# Mutating a minibinder against a STAS domain protein

The target is a STAS domain-containing protein from Pseudomonadota, and the sequence used may represent a single domain.

Target sequence: MTQNEGNLRVIRQTNQNIVIMEGMLDHEFARSLVPLAEKLTPPIIFDASRVSLITAAGSRVLLAFYQHFGVKPVLLNASPNILDVLKLTGTINYITLANDQPSLLGSTAK

Starting minibinder, 85 residues: MSDEEVDRIFERGRSSGTIQSLAYYAARAFLALVDDGESLHEAFRRAARAFRRKQRERHPGERRTDDELEDVLLAKLLEVARERA

The predicted pose of the binder on its target:
Amino acid sequence: MTQNEGNLRVIRQTNQNIVIMEGMLDHEFARSLVPLAEKLTPPIIFDASRVSLITAAGSRVLLAFYQHFGVKPVLLNASPNILDVLKLTGTINYITLANDQPSLLGSTAK
Amino acid sequence: MSDEEVDRIFERGRSSGTIQSLAYYAARAFLALVDDGESLHEAFRRAARAFRRKQRERHPGERRTDDELEDVLLAKLLEVARERA
């Protein structure tokens, strides 16, 4: 049975790893991200363009990537409701936000 | 803000046994911690911990995980925060 409120696809490139997320980044989906910390190396870009919702567990997983690697993951194309969650959980201070330019690391998106 | 002050917020809602009522008072605790100068991360962590503890104390049969309980609190916080915006 596929109980997915979200889908995950990883694109491994020479200079970066892109994790494309779709649906709801809920606690079950967030658990699917955990093994990637053992498989991927920074820089890691989480593409949230198709993410409709993020939970506390999702927020915590993004923070855990920072704690594990010592490098802020990039969160690409996060909607305002996702940003609200990241602010309320305090996770926003441990990620780099960007829009539509995955090759731009550490930039402030406009 | 002391842990006693946080717990006192939950005491105001003890007549209701629902998880939604408890989440509301946990959201109030979060806001009080932020107003008192806690970082958002620490305020959320402390409020979530108190919420999980109180929920399990009042409902020993609670089967939701810590993550699932935090999601209930987060949903309530979003409601409260958007009403204040």

The site on the target is mostly helical. It includes the nonpolar A56, A57, L63, V85 and L88, the polar H27 and T89, and the charged R60, D84 and K87, while loops supply T55 and G90. Every structure and every effect on binding here is a computational call from a predicted complex, and none is measured. Each design is made from the running best and compared with it, beginning with the starting minibinder.

## 1. E70K

Binder E70, on helix 4, forms a salt bridge with target R60. The call on E70K: predicted binding is far worse. The mutant cannot be placed reliably on the target. Reversing the charge likely turns an attraction to R60 into a repulsion, and E70 stays.

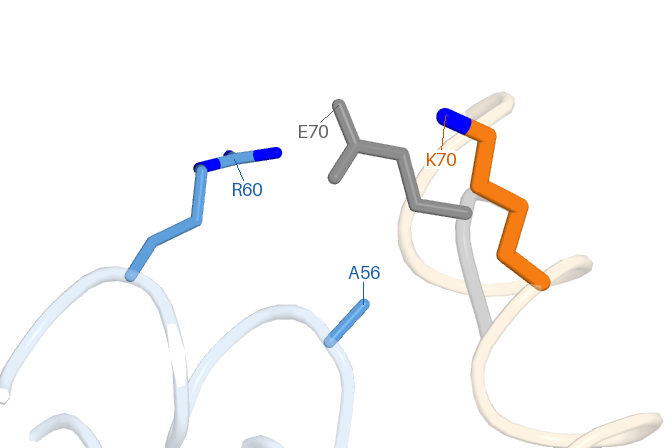
E70K beside target A56 and R60, with the old side chain in gray, the new one in orange and target residues in blue. The close-ups each come from a single predicted structure, whose polar contacts are dashed; the text follows the consensus of the predictions, so the two can differ.

## 2. E68L

Binder E68, also on helix 4, has no consistent contact with the target. Checked in silico, E68L looks like a downgrade. The binding mode becomes uncertain, which no lost contact explains. The glutamate may help through overall charge or by keeping the helix surface polar, and it is retained.

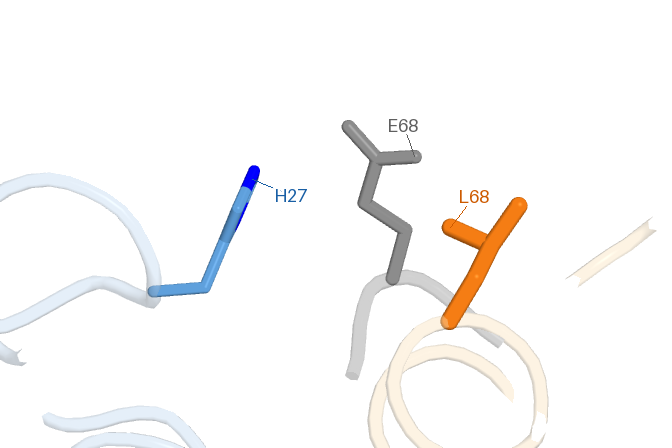
E68L shown with target H27.

## 3. D67L

Binder D67, a turn before E70 on helix 4, also pairs with target R60. As a result of D67L, predicted affinity decreases sharply. No convincing complex emerges. Leucine cannot form a salt bridge, so the result suggests that E70 alone is not enough to hold R60. D67 stays.

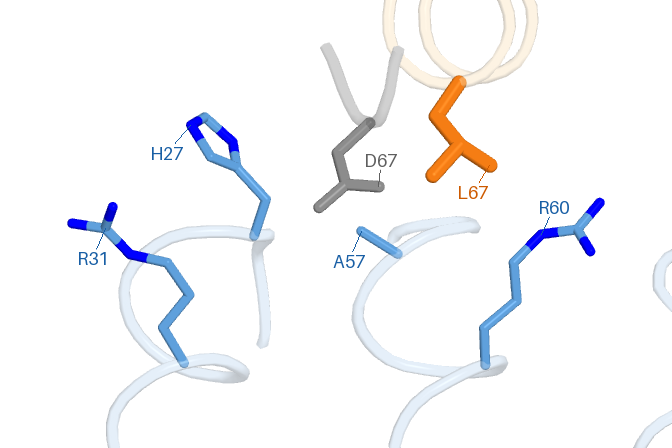
D67L among target H27, R31, A57 and R60.

## 4. F44I

Binder F44, on helix 3, rests against target A56 and T89. On the matter of F44I, modelled binding suffers badly. The binder no longer has a well-defined position. Isoleucine is still hydrophobic, but its shorter, branched side chain probably cannot span the surface that the ring covers. The starting design remains the running best.

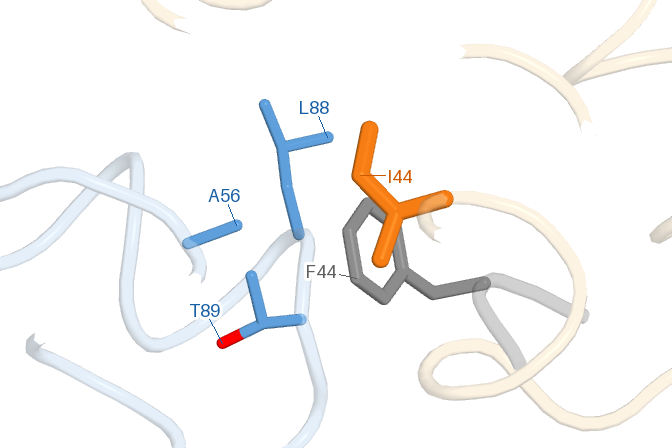
F44I with target A56, L88 and T89.

## 5. R52I

Binder R52 sits on helix 3 with no regular partner on the target. For R52I, the computed call is better. Isoleucine has no such partner either, and binder F30 loses its contact with target L88, so the contacts do not explain the gain. An effect on the binder's own packing or charge is possible. R52I is carried forward.

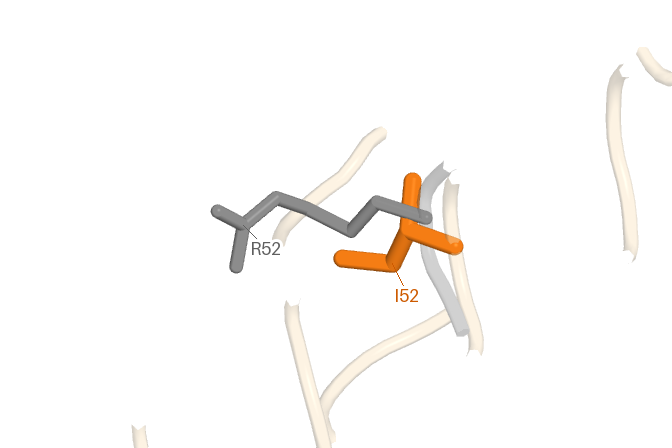
R52I, with no target residue close enough to draw.

## 6. L40A

Binder L40, on helix 3, only grazes target K87, L88, T89 and G90. In silico, L40A looks like an upgrade. Alanine skims the same stretch, and binder F30 regains its contact with target L88. The change may let neighbouring side chains settle better, though that is an inference. L40A joins R52I in the running best.

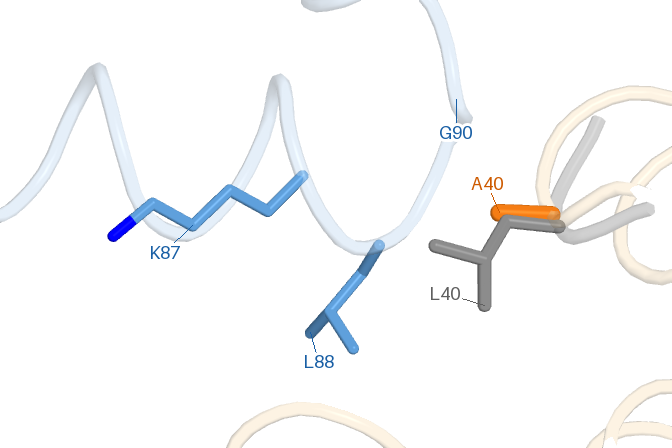
L40A near target K87, L88 and G90.

## 7. F44A

In the running best, binder F44 still lies against target A56 and T89. With F44A, expected affinity falls steeply. The prediction gives no dependable arrangement of the two proteins. Together with F44I, this points to a need for the ring's size or flat shape, and F44 stays.

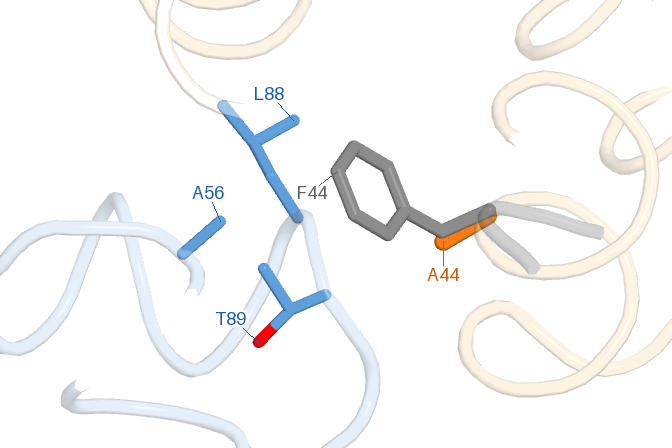
F44A with target A56, L88 and T89.

## 8. L77I

Binder L77, on helix 4, leans on target L88 in the running best. As for L77I, predicted binding suffers greatly. The binder's placement becomes unreliable. The two side chains are the same size, so shape is the likely issue: isoleucine branches closer to the backbone and suits a helix less well. L77 is kept.

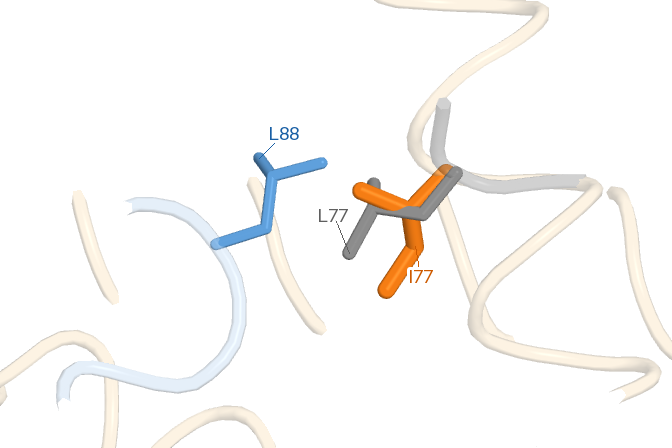
L77I laid onto the earlier design's pose, beside target L88.

## 9. L77W

The same leucine, in contact with target L88, now becomes tryptophan. The call on L77W: modelled binding is far worse. W77 still meets L88, and binder L74 picks up target T55, so the contacts alone do not account for the loss. Both mutations at this position are consistent with a space fitted closely to leucine. The running best is unchanged.

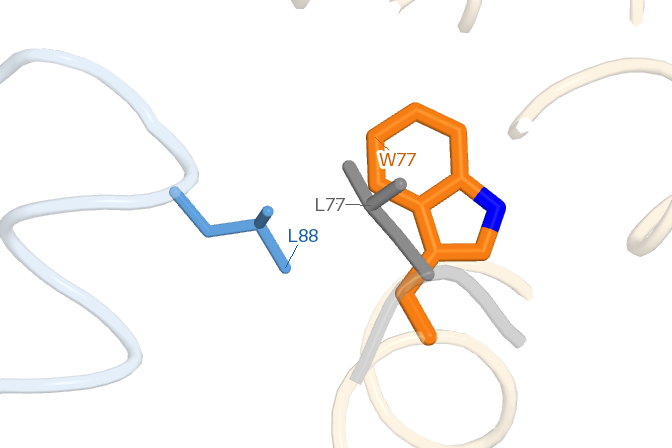
L77W beside target L88.

## 10. F30Y

Binder F30 reaches from helix 2 to touch target L88. Checked computationally, F30Y looks like an upgrade. Tyrosine keeps that packing and adds a hydrogen bond to the L88 backbone, while binder H41 loses contact with target G90. The added hydroxyl probably helps by fixing the ring against a residue it already covers. F30Y is carried forward with L40A and R52I.

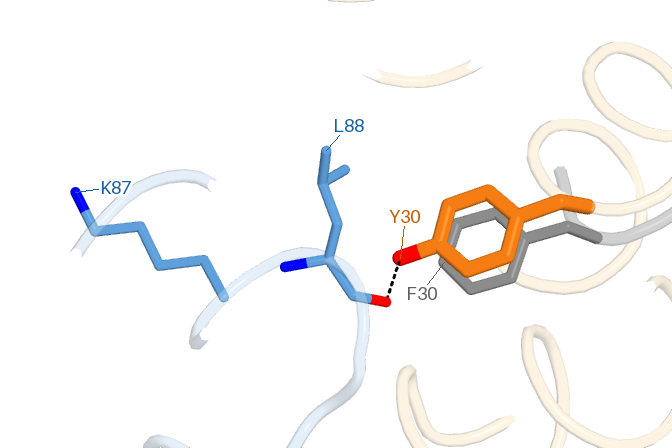
F30Y next to target K87 and L88.

## 11. R14L

Binder R14, on helix 1, makes no lasting contact with the target. After R14L, predicted affinity holds about level. Leucine also stays clear of the target, which likely explains why losing this charge matters little. The mutation is not adopted.

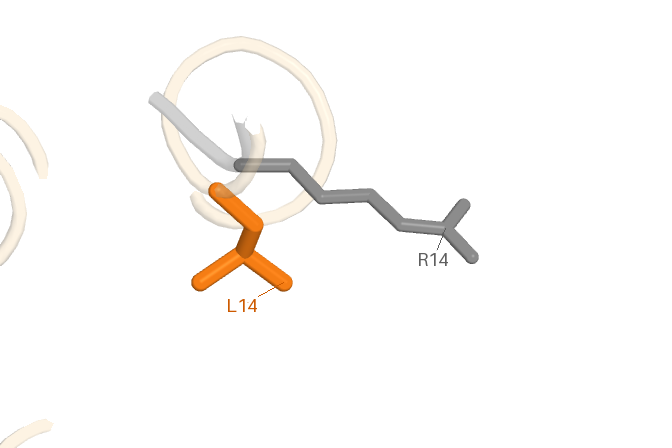
R14L, with no target residue within drawing range.

## 12. Q55W

Binder Q55, on helix 3, does not engage the target consistently. On the matter of Q55W, computed binding is essentially unaffected. Even the large indole finds no steady partner, so its extra nonpolar surface apparently adds nothing to the interface. Q55 stays.

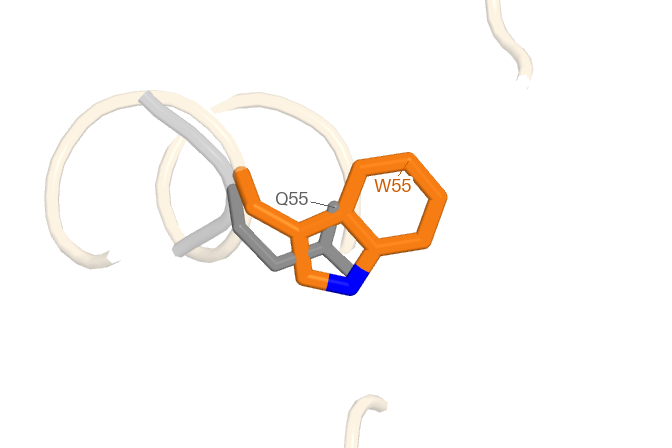
Q55W, with no target residue near enough to show.

## 13. A75E

Binder A75 lies on helix 4 without a stable target contact. For A75E, the predicted call is no real difference. Glutamate gains no contact. Although neighbouring L74 is in the interface, this position probably faces away enough to tolerate a charge. A75 is retained.

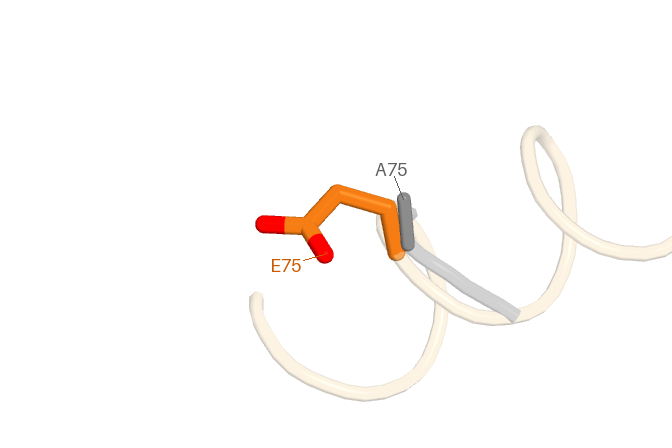
A75E, with no target residue close enough to appear.

## 14. A40V

Binder A40 lightly brushes the target from K87 to G90. Checked in silico, A40V looks like a wash. Valine now sits against target G90, but that small added contact seems to be worth little. The running best keeps A40.

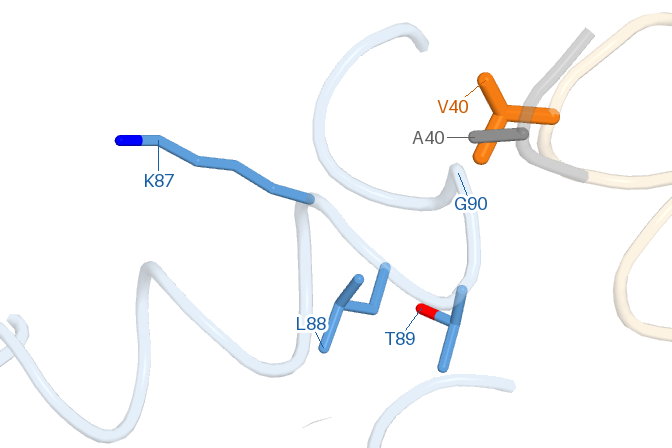
A40V alongside target K87, L88, T89 and G90.

## 15. A40Y

The same alanine, at the fringe of target K87 to G90, becomes tyrosine. As a result of A40Y, modelled affinity roughly holds. Tyrosine makes only glancing contact with that stretch. Since alanine, valine and tyrosine fare alike, smaller size alone cannot explain the earlier gain over leucine. A40 stays.

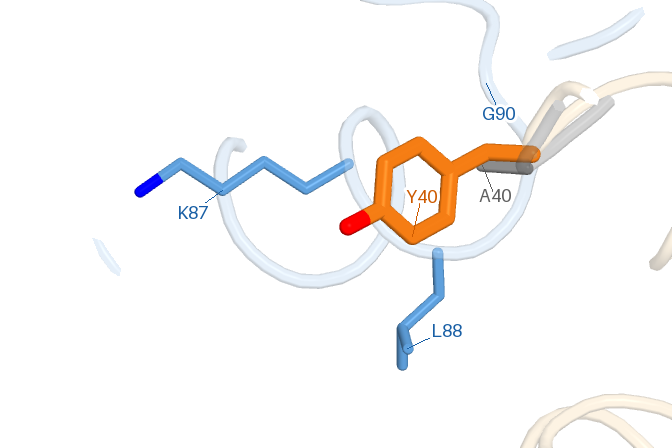
A40Y near target K87, L88 and G90.

## 16. R14G

Binder R14, outside the interface on helix 1, this time becomes glycine. As for R14G, predicted binding is largely unaffected. Glycine makes no steady target contact, and with R14L this suggests that the interface depends little on this side chain. The mutation is not carried forward.

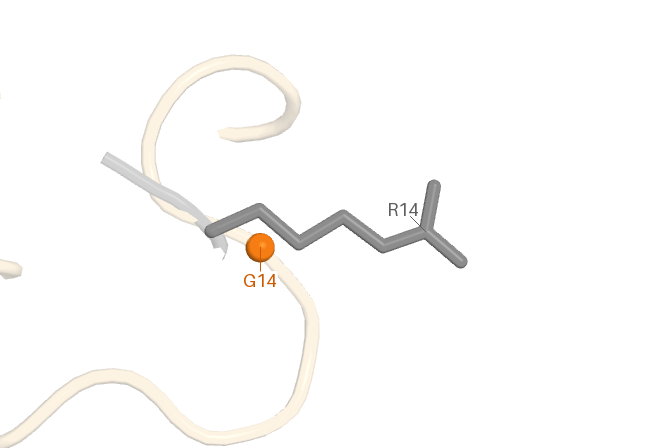
R14G, with no target residue near enough to draw.

## The overall best

The best design is F30Y/L40A/R52I. It is predicted to bind far better than the starting minibinder, and its interface is modelled with confidence.

Final sequence: MSDEEVDRIFERGRSSGTIQSLAYYAARAYLALVDDGESAHEAFRRAARAFIRKQRERHPGERRTDDELEDVLLAKLLEVARERA

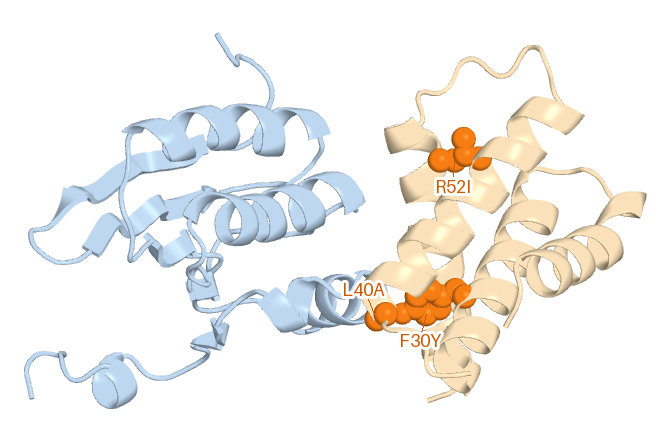
The final complex, with the target in pale blue, the binder in pale orange and the F30Y/L40A/R52I side chains as orange spheres.

## What this target wants from a binder

The predictions favor two acidic side chains facing target R60. Binder D67 and E70 both form salt bridges with it in the final model, where D67 also hydrogen bonds to target H27. Nearby, binder D71 touches target T55 and hydrogen bonds to the A56 backbone.

They also favor closely fitted nonpolar side chains: phenylalanine at binder position 44 against target A56 and T89, and leucine at 77 against target L88. Tyrosine at 30 both covers L88 and bonds to its backbone. Binder L74 extends the packing over target A56 and V85, binder L78 over target D84, V85 and L88, and binder H41 over target L63. These three and D71 are never mutated, so their roles rest on modelled contacts alone.

Outside this core, the predictions prefer isoleucine to arginine at binder position 52 and alanine to leucine at 40, where valine and tyrosine do about as well as alanine. Positions 14, 55 and 75 tolerate the mutations tried without benefit. The changes to avoid, by these predictions, are losing the acids at 67 or 70, putting leucine at 68, trading the ring at 44 for a smaller side chain, and reshaping or enlarging the leucine at 77.